Designing a nanobody against a Lactobacillales glycosyl transferase

This site on a putative group 2 family glycosyl transferase from Lactobacillales poses a mixed chemical problem. Hydrophobic side chains lie among charged ones across strands, helices and loops, so a binder must cover greasy surface while compensating any polar group it takes out of water.

The target sequence: MKISIIMGIHNGEKRFETAVQSIFNQTYDNWEFIICDDASTDKTFEKLQGLYGQDSRFILLKNEKNVGLSATLNRCIEASSGEFIARMDDDDICYPERFERQVDYLFHHPEIDFVSSSIDIFDGEVVVGTRILLDFPSKKDLIWNSPFVHPVTMFRRDALLKVGGYRVSPETVRGQDYDLFMRLYSCEKKGGNILEPLFRYTIDQNTMKRRTFKARIGEMIIRYKGYRAMKVPFYNYVFIFKPLVAHLVTLVKRR

The starting nanobody: QVQLVESGGGLVQAGDSLRLSCAASGRTSDIYAIAWFRQAPGKEREFVAAIPWFGGEQYYADSVRGRFTISKDNAKNTVNLRMNSLKSEDTAIYYCAADVEDYPFEVLYPDEYDYWGQGTQVTVSS

Predicted structure:
């Protein structure tokens, strides 16, 4: 069964080679790699073409203007031909057994439509910690926060097509993954997690920046739409305001 | 306000186990995550483990993964740290901390936590 790896990239000329090397190191070798450059202003696309342009396993795409990650990944999905869609970011590392483990998982769990994994957290120098997930998140688990790690998620292609891929909207500039996972569950699709880390996730100072008010409003809209789509009980709608409460506490803390 | 009280520290021998507890009181509905940090003499406070207050995922520092287990006891409104296979390097004051931010990777950093307990000493003799 073929895996279509999808990567959106913007100004990643110094990052993507290590990420792509981790795909070459996979024990599972039946894959294609679809990389869409989202109007990079550095030498990202030139390097991609130089390194991979003659490799038939790669499909390299370029957006004429910066359209954001959701639209960029949707373009990758449209170009895909594999039975599975695997997410990959340009600054992370897949451990060698990731694809073998995730394909095997989906084979042995025909009721599961997508799978992520626990992750090691890398600060640029060392692994500082590990995030251990729940193995079989329920719809209730999505109400509090996303119980999946998007950059290490493998989907059945048909499940992604069923929900129409990523939603493109001002509020999904951040949180497109949480939006997608709730839409999948609203269509009776189910996810799982492999508890062993299969992925090294890179964080930096930008990742750790406090969210803006606009980002928190966007999350509230995502929560509302997701809860409505999943038909959650009305008393759970209080959690729509969780990002606002966090923002107000941040303001009080700063005086 | 959230109040955090640690308990369970003490003196043990290398290889022993110990269980720390963190009892949370006050406005606990505002808590996103509870974490354990530790500080050895002359060193900076370092992350040990964290658990979302209402979730089920867990976070561990690399130095303790496989030896320590964080868990939540909803009936007692407490978060526990079971420490197995203790080493002399685990000697420190252990602090319970609570965060109100909703972003998972920030749980690793002490500056992101709003509320702190007084700490409990753990000493591991060789």

Structures and outcomes here are all predictions, with no affinity measurements behind them. Numbering is sequential along each chain, without an antibody scheme. Each step mutates the incumbent, the best nanobody so far, in its binding loops (CDRs).

Step 1. Problem: What comes of phenylalanine in place of Tyr32 and tyrosine in place of Phe105? Solution: Predicted affinity increases, and both mutations carry forward. In CDR1, either ring rests against target Trp144. In CDR3, Tyr105 stays among target Ile119, Ile121, Tyr201 and Ile203 and adds a hydrogen bond to Arg131. That bond plausibly helps, though neither mutation is tested alone.

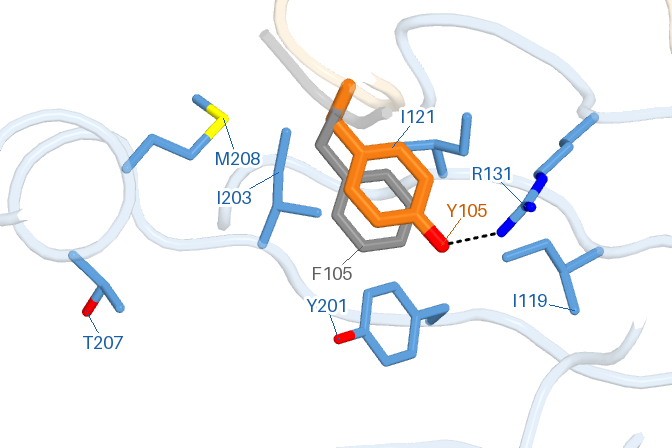
Tyrosine (orange) in place of Phe105 (gray), with target residues including Ile121, Arg131 and Tyr201 in blue. Only one of the repeated predictions is pictured each time, with dashes for its possible hydrogen bonds; only those that persist from model to model count as bonds in the text.

Step 2. Problem: How does CDR2 take valine in place of Phe54 and aspartate in place of Glu57? Solution: The variant ranks lower. Val54 still meets target Trp144. Asp57 keeps the salt bridge to target Arg131 but loses Leu133, suggesting that glutamate's extra length is useful.

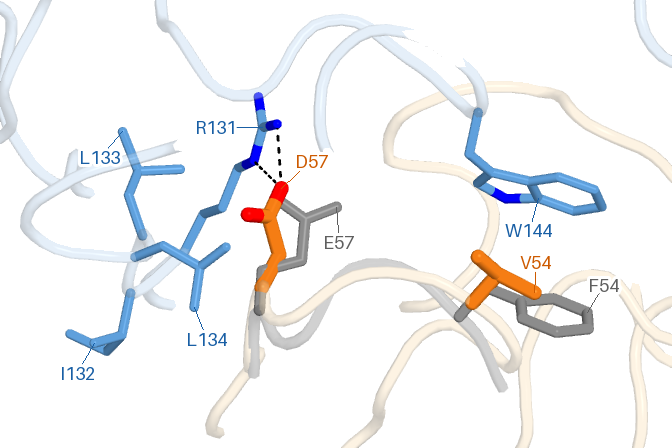
New Val54 and Asp57, with target Arg131, Leu133 and Trp144.

Step 3. Problem: What about tryptophan in place of Tyr59, valine in place of Asp99, glutamate in place of Asp102 and serine in place of Asp114? Solution: Predicted binding is reduced. Trp59 loses target Ile121 and the hydrogen bond to Arg131, while Val99 makes no lasting contact. Glu102 gives up salt bridges to target Arg211 and Arg216 and approaches the like-charged Glu219. Ser114 hydrogen-bonds to target Lys253 where aspartate forms a salt bridge. Poorer charge pairing may contribute.

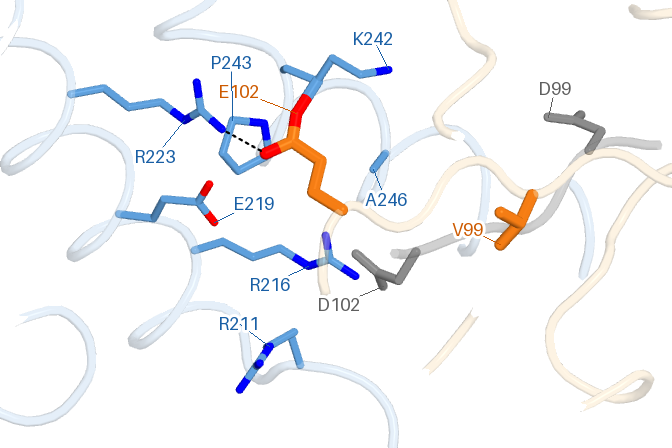
New Val99 and Glu102, with target Arg211, Glu219 and Lys242.

Step 4. Problem: What follows from tyrosine in place of Phe54, serine in place of Gly56, tryptophan in place of Tyr103 and isoleucine in place of Tyr105? Solution: Predicted affinity decreases sharply. The CDR2 contacts change little, and Trp103 trades target Asn145 for Met208 and Arg211. Of tyrosine's target partners, Ile105 retains only Ile203, making the vacated hydrophobic patch a likely cause.

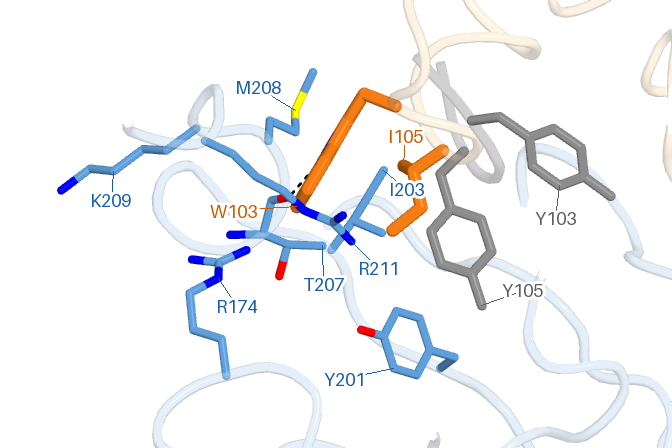
New Trp103 and Ile105, with target Ile203, Met208 and Arg211.

Step 5. Problem: How does CDR3 fare with leucine in place of Tyr103, tyrosine in place of Pro104, phenylalanine in place of Tyr105 and serine in place of Tyr109? Solution: This design ranks lower. Tyr104 reaches target Arg211, but Leu103 disengages, Phe105 cannot hydrogen-bond to target Arg131, and little Ser109 leaves target Ile203, Gln205 and Met208. Any of these losses could matter.

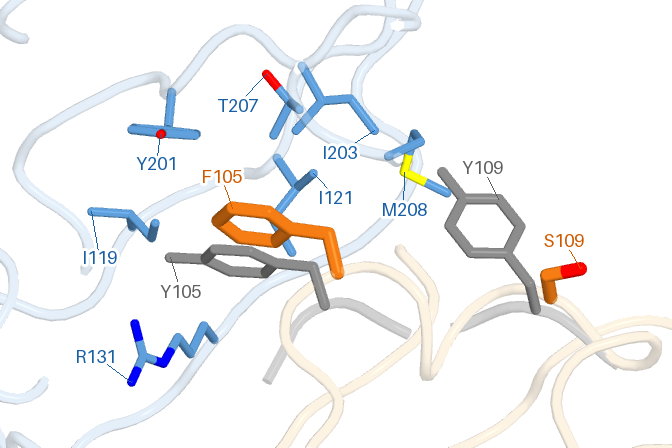
New Phe105 and Ser109, with target Arg131, Ile203 and Met208.

Step 6. Problem: What happens with aspartate in place of Glu57, glycine in place of Asp99 and lysine in place of both Tyr59 and Tyr109? Solution: Predicted binding is greatly reduced. No reliable complex emerges, so the new contacts are unknown. The lysines may be ill suited to the incumbent's ring positions, beside target Ile121, Arg131 and Ile203.

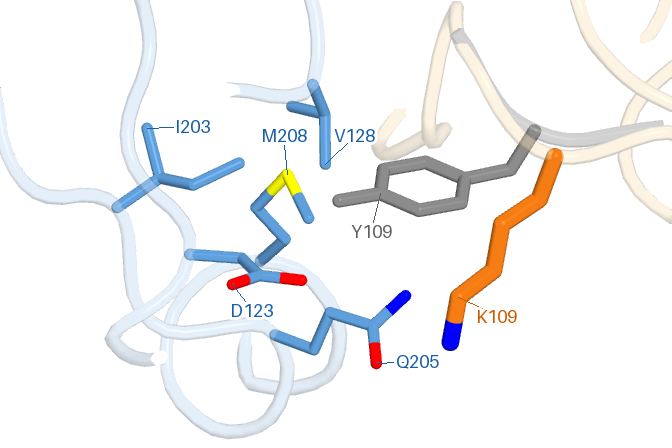
New Lys109 overlaid on the incumbent's pose, with target Ile203 and Met208.

Step 7. Problem: What about asparagine in place of Asp102 and histidine in place of Tyr109? Solution: The pair ranks far lower. Neutral Asn102 forfeits the salt bridges to target Arg211 and Arg216, and the smaller His109 keeps only target Met208. Lost charge and lost packing may both count.

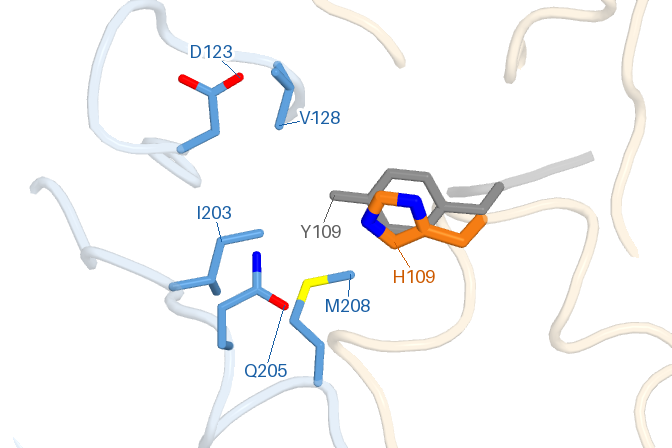
Histidine in place of Tyr109, with target Ile203, Gln205 and Met208.

Step 8. Problem: What comes of methionine in place of Phe54, aspartate in place of both Glu57 and Tyr59, and asparagine in place of Asp114? Solution: Predicted affinity decreases steeply. Met54 stays on target Trp144. Asp59 takes over the salt bridge to target Arg131 from position 57 but misses Ile121, and Asn114 releases target Lys253. The relocated bridge apparently cannot offset the losses.

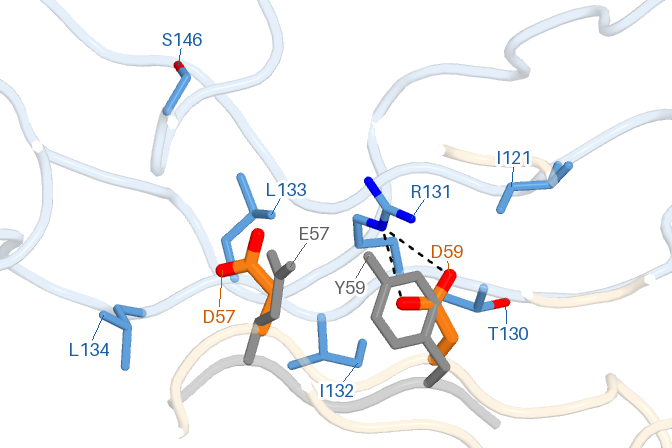
New Asp57 and Asp59, with target Ile121, Arg131 and Leu133.

Step 9. Problem: What follows from aspartate in place of Gly56, leucine in place of Gln58, lysine in place of Tyr59 and alanine in place of Tyr105? Solution: The result ranks far lower. Its placement on the target is uncertain, perhaps because both rings that contact target Ile121 and Arg131 are gone.

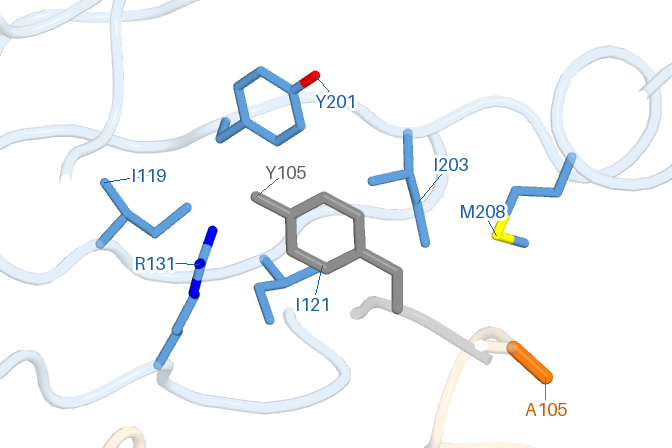
New Ala105 overlaid on the incumbent's pose, with target Ile119, Ile121 and Tyr201.

Step 10. Problem: How about arginine in place of both Tyr59 and Tyr105, serine in place of Asp102 and phenylalanine in place of Tyr103? Solution: Predicted binding is much reduced. There is no trustworthy pose to inspect, but in the incumbent's arrangement both arginines would sit near target Arg131, which probably repels them.

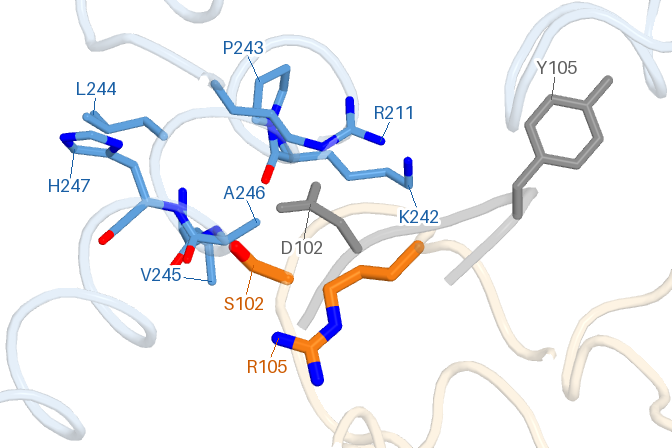
New Ser102 and Arg105 overlaid on the incumbent's pose, with target Arg211 and Lys242.

Step 11. Problem: What happens with proline in place of Phe54 and phenylalanine in place of Tyr109? Solution: Predicted binding is essentially unchanged, and the incumbent stays. Pro54 still touches target Trp144. Phe109 keeps target Ile203 while losing Gln205 and Met208, suggesting that the ring matters more than its hydroxyl.

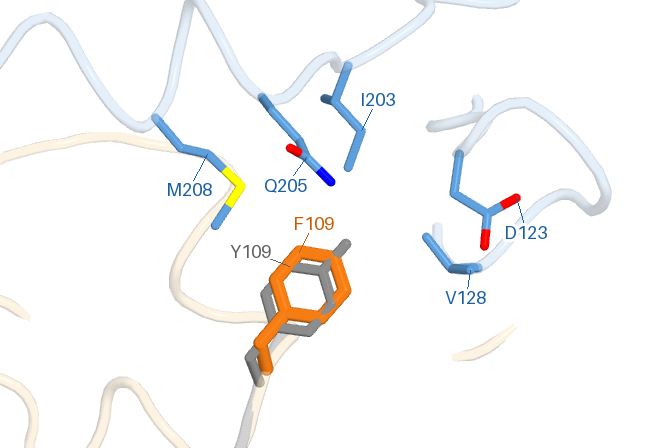
Phenylalanine in place of Tyr109, with target Ile203, Gln205 and Met208.

Step 12. Problem: What about methionine in place of Phe32 and tyrosine in place of Phe54? Solution: The variant ranks about level and is not kept. Both new side chains lie against target Trp144, as the old ones do, so its broad ring seems to accept varied partners.

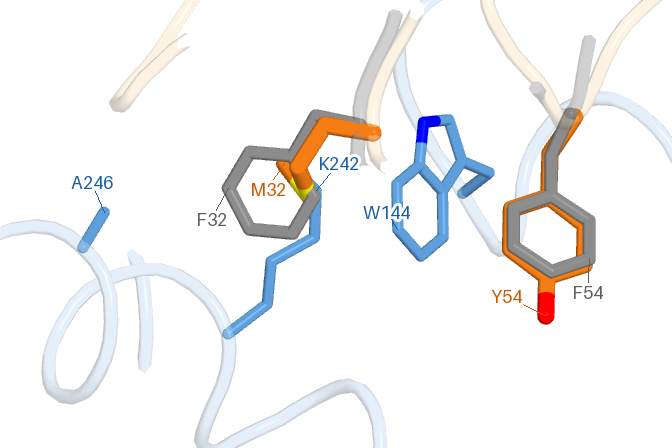
New Met32 and Tyr54, with target Trp144, Lys242 and Ala246.

Step 13. Problem: What comes of aspartate in place of Pro52, asparagine in place of Gly55, leucine in place of Pro104 and tyrosine in place of Glu112? Solution: Predicted binding is improved, and all four mutations join the incumbent. Three previously idle positions engage: Asp52 hydrogen-bonds to target Trp144, Asn55 rests against it, and Tyr112 covers target Met208. Leu104 only grazes target Arg131, where proline sits closer. Elsewhere, Tyr59 loses its hydrogen bond, and Asp102 trades target Arg211 for Lys242. The wider coverage may explain the gain, but no single mutation can be credited.

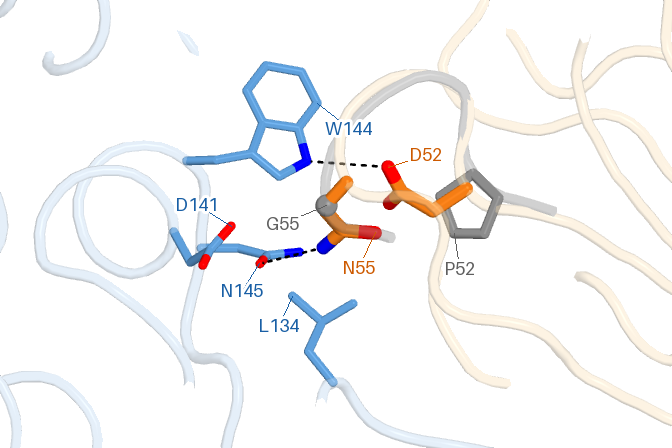
New Asp52 and Asn55, with target Asp141, Trp144 and Asn145.

Step 14. Problem: How about valine in place of Ile34 and threonine in place of Gln58? Solution: Predicted binding is about unchanged, so neither is kept. Position 34 remains off the interface, and position 58 bonds to target Ile132 through its backbone, which either residue supplies.

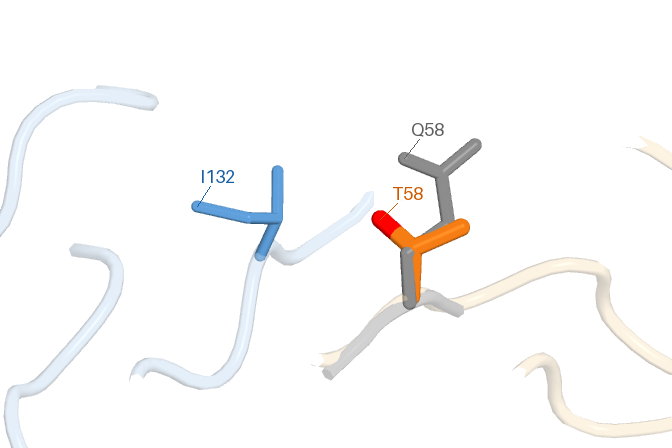
Threonine in place of Gln58, with target Ile132.

Step 15. Problem: What follows from serine in place of Asp52, tyrosine in place of Gln58 and phenylalanine in place of both Tyr103 and Tyr105? Solution: Predicted affinity decreases. Tyr58 adds packing against target Ile132, and position 103 stays disengaged. However, Ser52 and Phe105 lose the hydrogen bonds to target Trp144 and Arg131 respectively, which plausibly costs more.

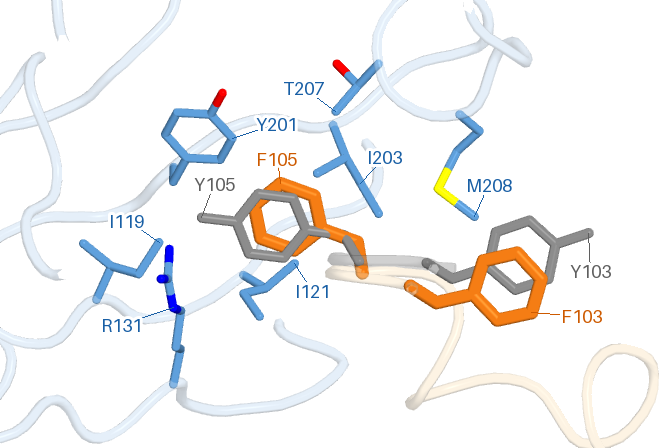
New Phe103 and Phe105, with target Ile121, Arg131 and Tyr201.

The best design overall comes from step 13. It carries Phe32, Asp52, Asn55, Leu104, Tyr105 and Tyr112, ranks higher than the start and has a confidently predicted interface.

Its sequence: QVQLVESGGGLVQAGDSLRLSCAASGRTSDIFAIAWFRQAPGKEREFVAAIDWFNGEQYYADSVRGRFTISKDNAKNTVNLRMNSLKSEDTAIYYCAADVEDYLYEVLYPDYYDYWGQGTQVTVSS

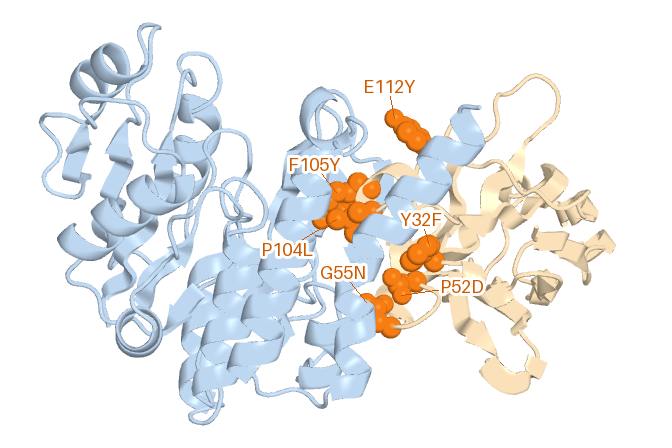
The final complex, with the target pale blue, the binder pale orange and side chains that differ from the start as orange spheres.

The predictions favor a tyrosine at binder position 105, its ring on the target's hydrophobic strand surface and its hydroxyl toward Arg131. They also favor tyrosine at 59, tyrosine or phenylalanine at 109, and acidic Glu57, Asp102 and Asp114 facing the target's positive charges. Binder positions 58 and 60 pair with a target strand through their backbones. Around target Trp144, binder positions 32 and 54 allow some variety, while Asp52 and Asn55 extend the contact, as Tyr112 does on target Met208.

Because mutations come in groups, these preferences remain inferences. The modelled outcomes argue against stripping the rings from 59, 105 or 109, putting positive charges there, or neutralizing the acids that meet the target's arginines and lysines.